Designing a minibinder against a DUF6970 protein

An isoleucine in a glycine-rich loop is the most distinctive residue of this site, and a nearby loop carries a pair of adjacent cysteines. The target is a DUF6970 domain-containing protein from Bacteroidota, possibly a single domain of it, and the binder is a helical protein of 90 residues. All structures and outcomes here come from computation, and none from experiment.

Target sequence: MDALIDKLKKDELTYPPAAVYQYNYNNQRVYFVPAPCCDFFSTLYNDSCRVIAHPDGGITGRGDGRATDFFELRTDEVKIWEDIRKP

Starting binder: GLRRIRREVERRFREFVRENPNISEAELRRIIRRWLRLARRAGVPEDVLRLAEEEGVPIDRFEGFPLTSQQHRLVVTFKLLQRRLRRLEQ

Computed backbone of the complex, before any changes:
């Protein structure tokens, strides 16, 4: 996740600020990055930092149709990084 | 620059249309309301949003406003959605 956070620090600032969250989901440690804005997807990563889903976002707001129950079933939220740069 | 952003949005929008060939007017209106809310939260000026709602406004018109990249993406997508809805209503 450190490489992902380093990339996010270099991206253009967004509203709301970029963030990385850790959750338990289906008995797995996962990391969630909310969509930065617009037509972009959110991204859900497994504990090996590989993409497993885009649960929401996109033009429709409904993501890629994977992990559609993520927001209902996720637990143990920890915000592990938040962009603190000011506009 | 802004031309690249517009082309990216147009490409993504064509994919959306191709993936959703039978989208209902009700669903498209839901999506448009979502995009309007996003644009307002991102600080897109109301006069820009009103211009985007007008029929006949070309997509590249918004390159002349002092918008951030995020704001520009939001208003261009909002405009394309409005055009799609009008075509479905005809």
């Amino acid at each position: 996740m450190d490489a992902l956070i380093d990339k996010l620090k270099k991206d253009e600032l967004t509203y709301p600020p970029a963030a990385v969250y850790q959750y338990n989901y289906n008995n797995q440690r996962v990391y969630f990055v909310p969509a930065p804005c617009c037509d972009f997807f959110s991204t859900l990563y497994n504990d090996s930092c590989r993409v497993i889903a885009h649960p929401d976002g996109g033009i429709t707001g409904r993501g890629d149709g994977r992990a559609t129950d993520f927001f209902e079933l996720r637990t143990d939220e920890v915000k592990i990084w938040e962009d603190i740069r000011k506009p | 620059g802004l031309r690249r952003i517009r082309r990216e949005v147009e490409r993504r929008f064509r994919e959306f249309v191709r993936e959703n060939p039978n989208i209902s007017e009700a669903e498209l209106r839901r999506i448009i309301r979502r995009w309007l809310r996003l644009a307002r939260r991102a600080g897109v000026p109301e006069d820009v949003l009103r211009l985007a709602e007008e029929e006949g406004v070309p997509i590249d018109r918004f390159e002349g406003f002092p918008l951030t990249s995020q704001q520009h993406r939001l208003v261009v997508t909002f405009k394309l959605l409005q055009r799609r809805l009008r075509r479905l209503e005809q």

Each candidate makes one mutation in the parent, the best design so far, and is compared with it.

1. Problem: Binder L81, in helix 5, only grazes target I59. What does L81A do to affinity? Solution: Nothing meaningful, by prediction, so the parent stays. The alanine has no lasting contact, while binder F13 reaches target I59 and binder R34 meets target T60. The leucine probably contributes little.

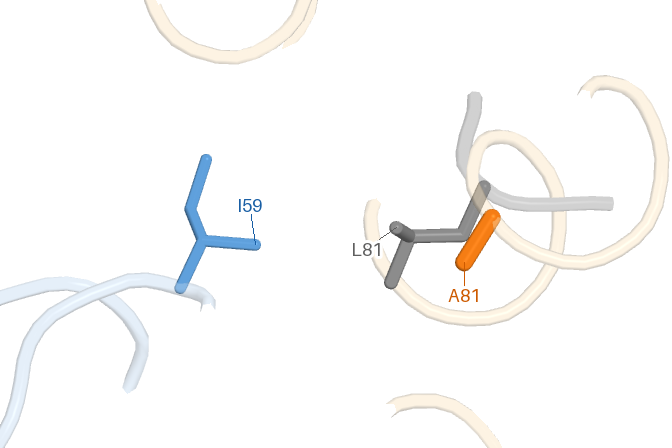
L81A near target I59, with the old side chain in gray, the new one in orange and target residues in blue. In every panel, a dashed line is a polar contact in that particular model; some don't hold up in repeat predictions, and the text doesn't count them.

2. Problem: Binder E27, in helix 2, forms a salt bridge with target R62. Suppose E27D were introduced. What would happen to binding? Solution: Little change is predicted, and the parent stays. The shorter aspartate keeps the charge but only brushes R62, which suggests that the bridge is dispensable.

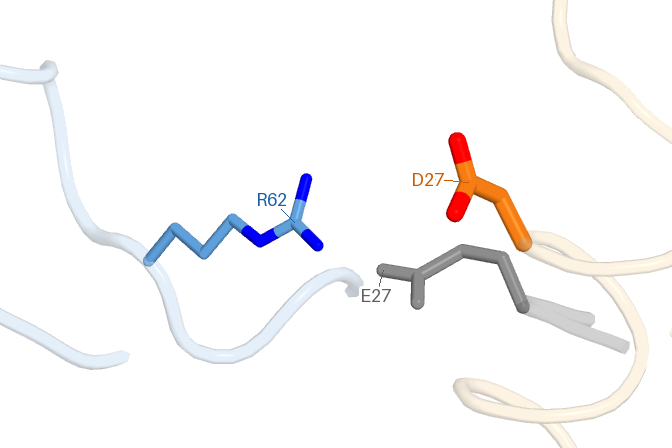
E27D beside target R62.

3. Problem: E27L replaces the same partner of target R62 with an uncharged, hydrophobic side chain. What is the expected affinity change? Solution: None to speak of, so E27 remains. The leucine makes no steady contact, binder R34 lets go of target G58 and G61, and binder L81 settles against target I59. The salt bridge again seems to matter little, perhaps because water competes for both charges.

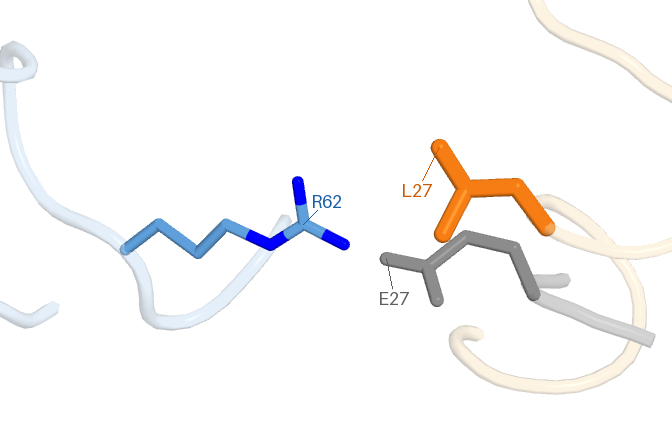
E27L beside target R62.

4. Problem: Binder L74, in helix 5, rests against target C38. What does L74A do to affinity? Solution: It raises predicted affinity, and this candidate becomes the parent. The alanine gives up the C38 contact, and binder R41 now touches target Y15. Removing bulk may let the helices sit more comfortably against the loops, though the contacts do not establish this.

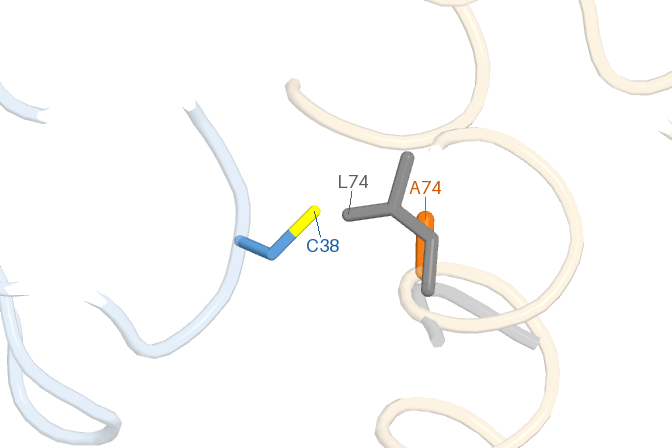
L74A beside target C38.

5. Problem: Binder F16, in helix 1, lies against target I59 and T60. Suppose F16N were introduced. What would happen to binding? Solution: It is predicted to weaken, so F16 stays. The asparagine only skims T60. Binder F13 and V17 pick up target I59, and binder R12 meets target D39, but these contacts apparently cannot replace an aromatic ring covering a nonpolar patch.

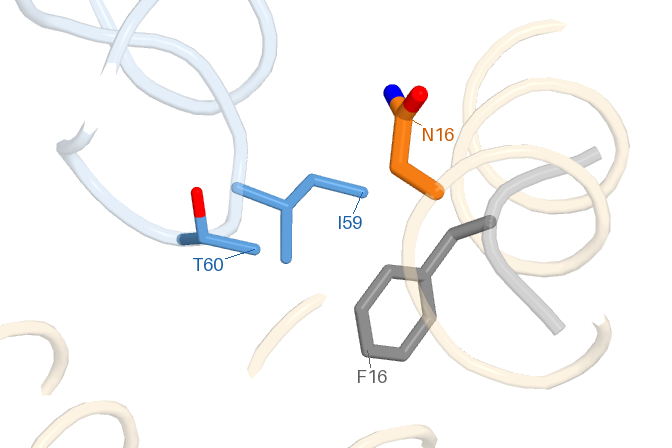
F16N with target I59 and T60.

6. Problem: Binder R34, in helix 2, hydrogen-bonds to the backbone of target G58 and lies along G61. What is the expected affinity change for R34I? Solution: A large decrease, and the parent stays. The complex cannot be modelled reliably, so the new contacts are unknown. Glycines leave their backbone accessible to a long hydrogen-bond donor, a role that short, branched isoleucine presumably cannot fill.

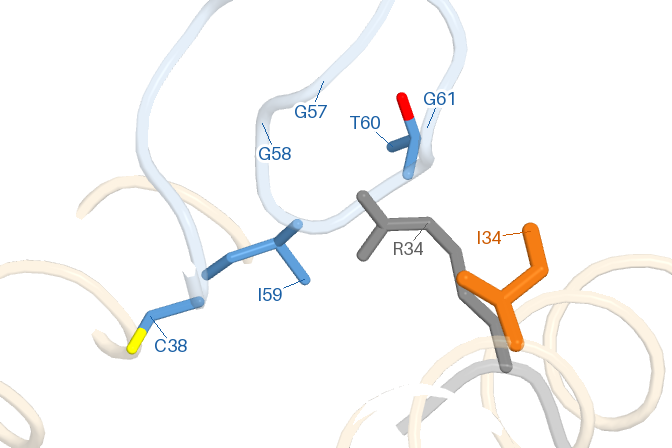
R34I with target C38 and the loop from G57 to G61.

7. Problem: Binder Q70, in helix 5, hydrogen-bonds to the backbone of target Y15 and touches C37. What does Q70E do to affinity? Solution: It lowers predicted affinity, and Q70 stays. No trustworthy binding arrangement emerges, so any reason is tentative. Glutamate has nearly the same shape, but it lacks the amide's ability to donate a hydrogen bond and brings negative charge toward a site containing target E12 and D39.

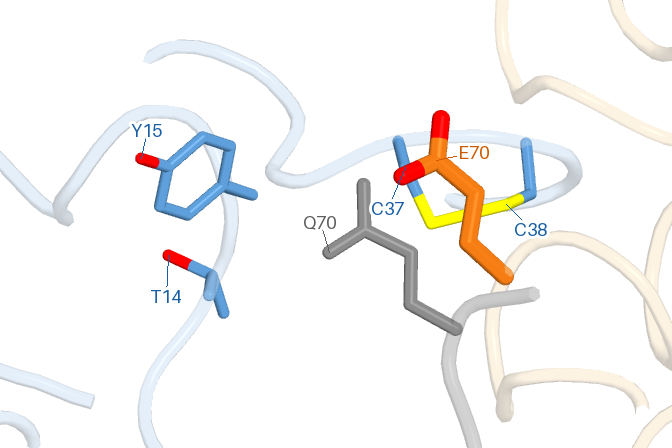
Q70E with target T14, Y15, C37 and C38.

8. Problem: Suppose Q70Y put an aromatic ring in place of that glutamine, next to target Y15 and C37. What would happen to binding? Solution: It is predicted to weaken, and the parent stays. The tyrosine spreads across target E12, T14, P36, C37, C38 and F40, and binder R73 gains a salt bridge with target D39. However, the hydrogen bond to Y15 disappears, as does binder R41's contact with it. Broader contact does not seem to replace the glutamine's particular fit.

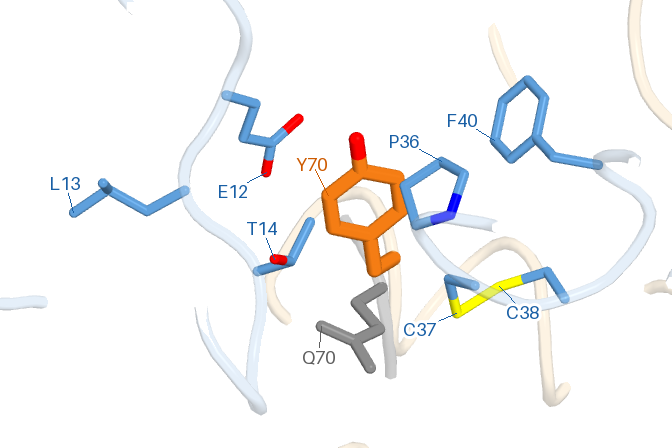
Q70Y with target E12, L13, T14, P36, C37, C38 and F40.

9. Problem: Q70R offers a longer, positively charged side chain where glutamine bonds to target Y15. What is the expected affinity change? Solution: A decrease, so Q70 stays. The arginine keeps the backbone bond and touches target Y15, C37 and C38, while binder R12 and R73 engage target D39. Yet binder R41 loses target Y15, and binder S69 loses its hydrogen bond to target E12. Size or charge therefore probably matters here alongside hydrogen bonding.

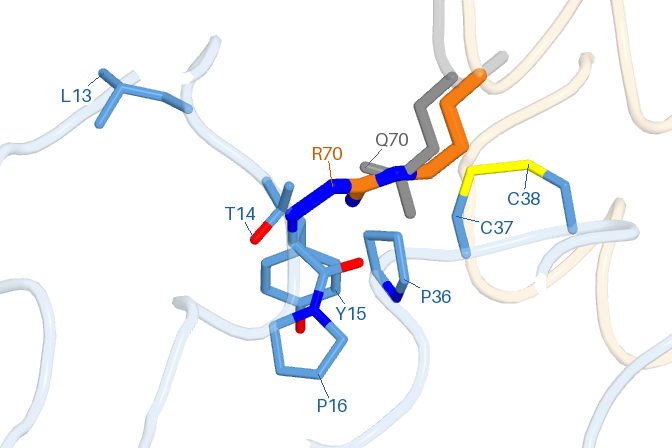
Q70R with target residues including Y15, C37 and C38.

10. Problem: Binder L49, in helix 3, has no regular contact with the target. What does L49R do to affinity? Solution: It lowers predicted affinity, and L49 stays. The arginine makes no steady contact either. Binder R73 gains the bridge to target D39, and binder R41 loses target Y15. These shifts do not clearly explain the result; the leucine may help hold the binder's own helices in place.

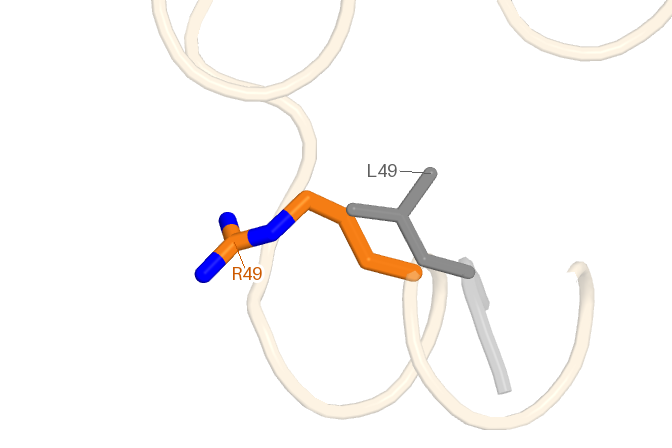
L49R, with no target residue close enough to be drawn.

11. Problem: Binder S69, in helix 5, hydrogen-bonds to target E12. Suppose S69E were introduced. What would happen to binding? Solution: It is predicted to weaken, so S69 stays. The new glutamate sits against E12 without the hydrogen bond, and binder R41 loses target Y15. Repulsion between the neighboring negative charges is the likely cause.

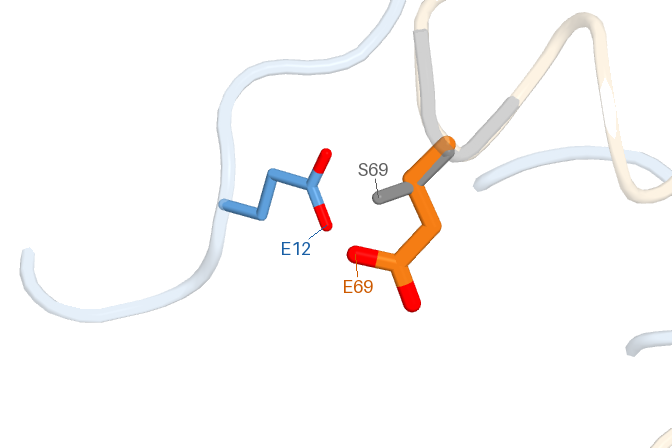
S69E beside target E12.

12. Problem: Binder T77, in helix 5, makes no lasting contact with the target. What is the expected affinity change for T77F? Solution: An increase, and this candidate, which also carries L74A, becomes the parent. The phenylalanine reaches target D39 and I59. Binder L38 meets target C38, and binder R73 bridges to target D39, while binder R12, W35 and R41 lose their packing against target F40, I59 and Y15, respectively. The ring probably fills space between the target's loops that threonine leaves open.

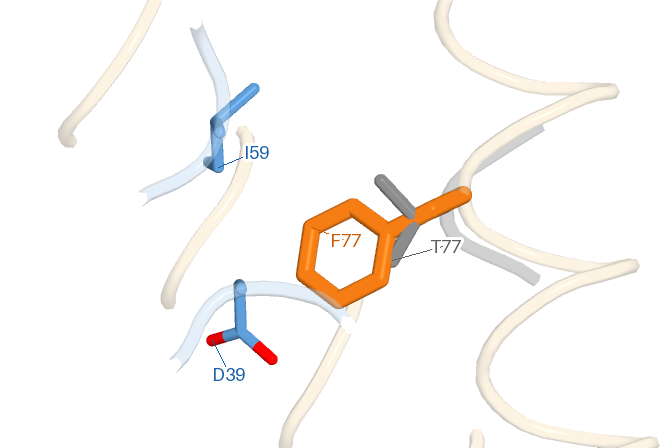
T77F with target D39 and I59.

13. Problem: Binder I31, in helix 2, leans on target T60. What does I31N do to affinity? Solution: It lowers predicted affinity sharply, and I31 stays. The asparagine still touches T60, so contacts alone do not explain the drop. A polar amide may be costly to bury here, or it may support the helix less well.

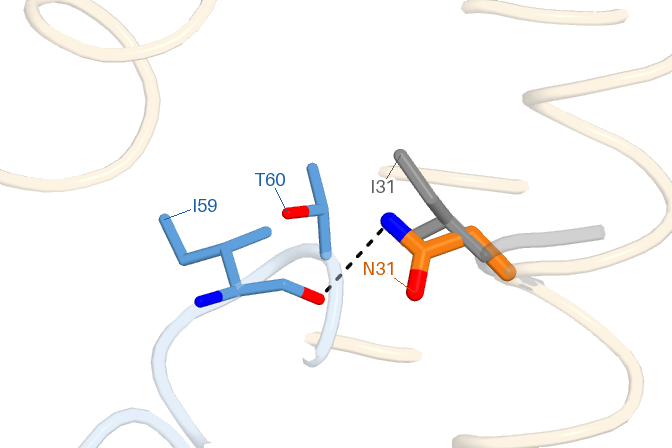
I31N with target I59 and T60.

14. Problem: Suppose Q70G removed the binder side chain that bonds to target Y15 and touches C37. What would happen to binding? Solution: It is predicted to weaken, and the parent stays. Glycine loses both interactions, only grazes target C38 and may also loosen the helix. Taken with the glutamate, tyrosine and arginine results, this suggests a position suited to a neutral, medium-length hydrogen-bond donor.

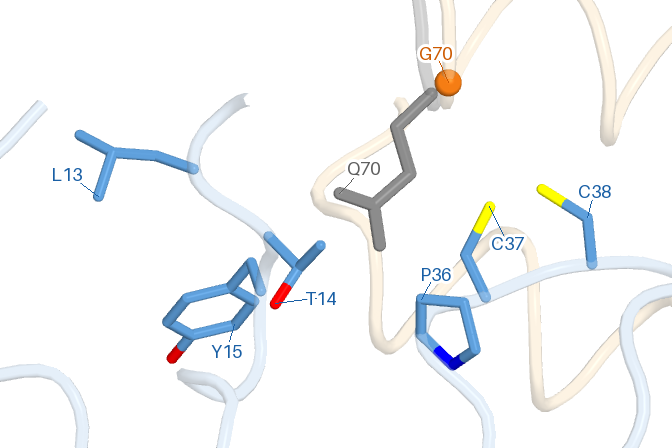
Q70G with target residues including Y15, C37 and C38.

15. Problem: Binder R73, in helix 5, touches target C38 and F40 and forms a salt bridge with D39. What is the expected affinity change for R73L? Solution: A decrease, so R73 stays. The leucine retains only C38, and binder L38 loses its own contact with that target cysteine. Arginine's reach and charge probably both help, though this mutation cannot separate them.

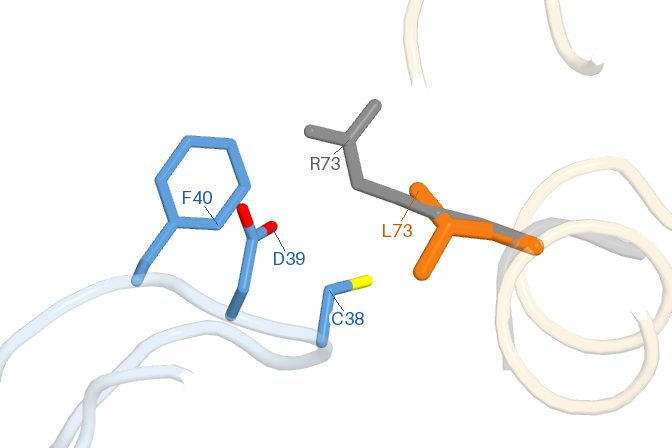
R73L with target C38, D39 and F40.

16. Problem: Binder W35, in helix 2, touches target C38 and D39 and hydrogen-bonds to the backbone of I59. What does W35Y do to affinity? Solution: It raises predicted affinity, and the mutation is kept. The tyrosine leaves D39, but nestles against C38 and I59 and hydrogen-bonds to the backbone of both. Binder R34 gains a bond to the target C38 backbone, binder S69 bonds to target E12, and binder Q70 touches target T14. Tyrosine's hydroxyl can both donate and accept hydrogen bonds, which plausibly lets it link the two loops.

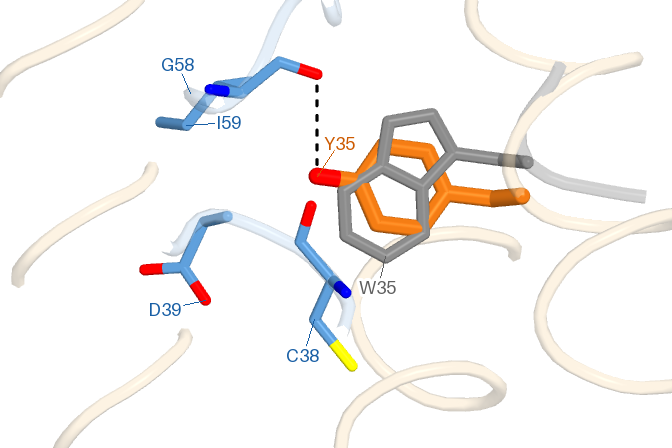
W35Y with target C38, D39, G58 and I59.

The best design overall combines L74A, T77F and W35Y. It is predicted to bind far better than the starting binder, and its interface is modelled with confidence.

Final binder: GLRRIRREVERRFREFVRENPNISEAELRRIIRRYLRLARRAGVPEDVLRLAEEEGVPIDRFEGFPLTSQQHRAVVFFKLLQRRLRRLEQ

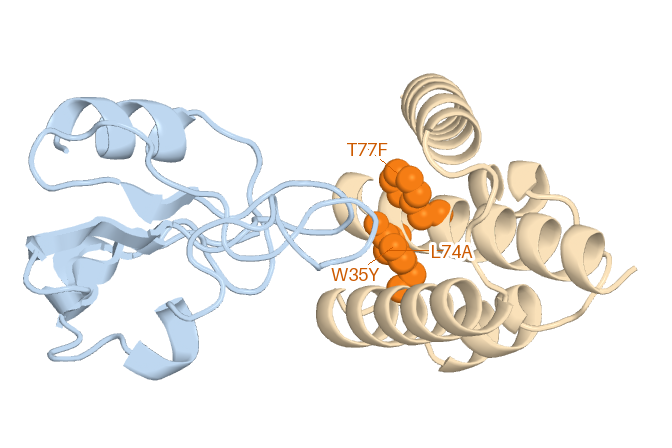
The whole final complex, with the target in pale blue, the binder in pale orange and the side chains that differ from the start as orange spheres.

The predictions favor a binder that combines nonpolar cover of target I59 and T60 with hydrogen bonds to the loop backbones. On the binder, hydrophobic F16, I31 and F77 supply the cover. The hydrogen bonds come from a long donor at position 34, reaching target C38, G58 and I59, a tyrosine at 35, linking target C38 and I59, and a glutamine at 70, meeting target Y15. Binder R73 complements target D39, small polar S69 suits target E12, and alanine is preferred to leucine at binder position 74. Binder positions 27 and 81 tolerate the changes tried.

The predictions disfavor asparagine at binder positions 16 and 31, hydrophobic replacements for R34 and R73, negative charge facing target E12, arginine in place of binder L49, and every tested alternative to Q70.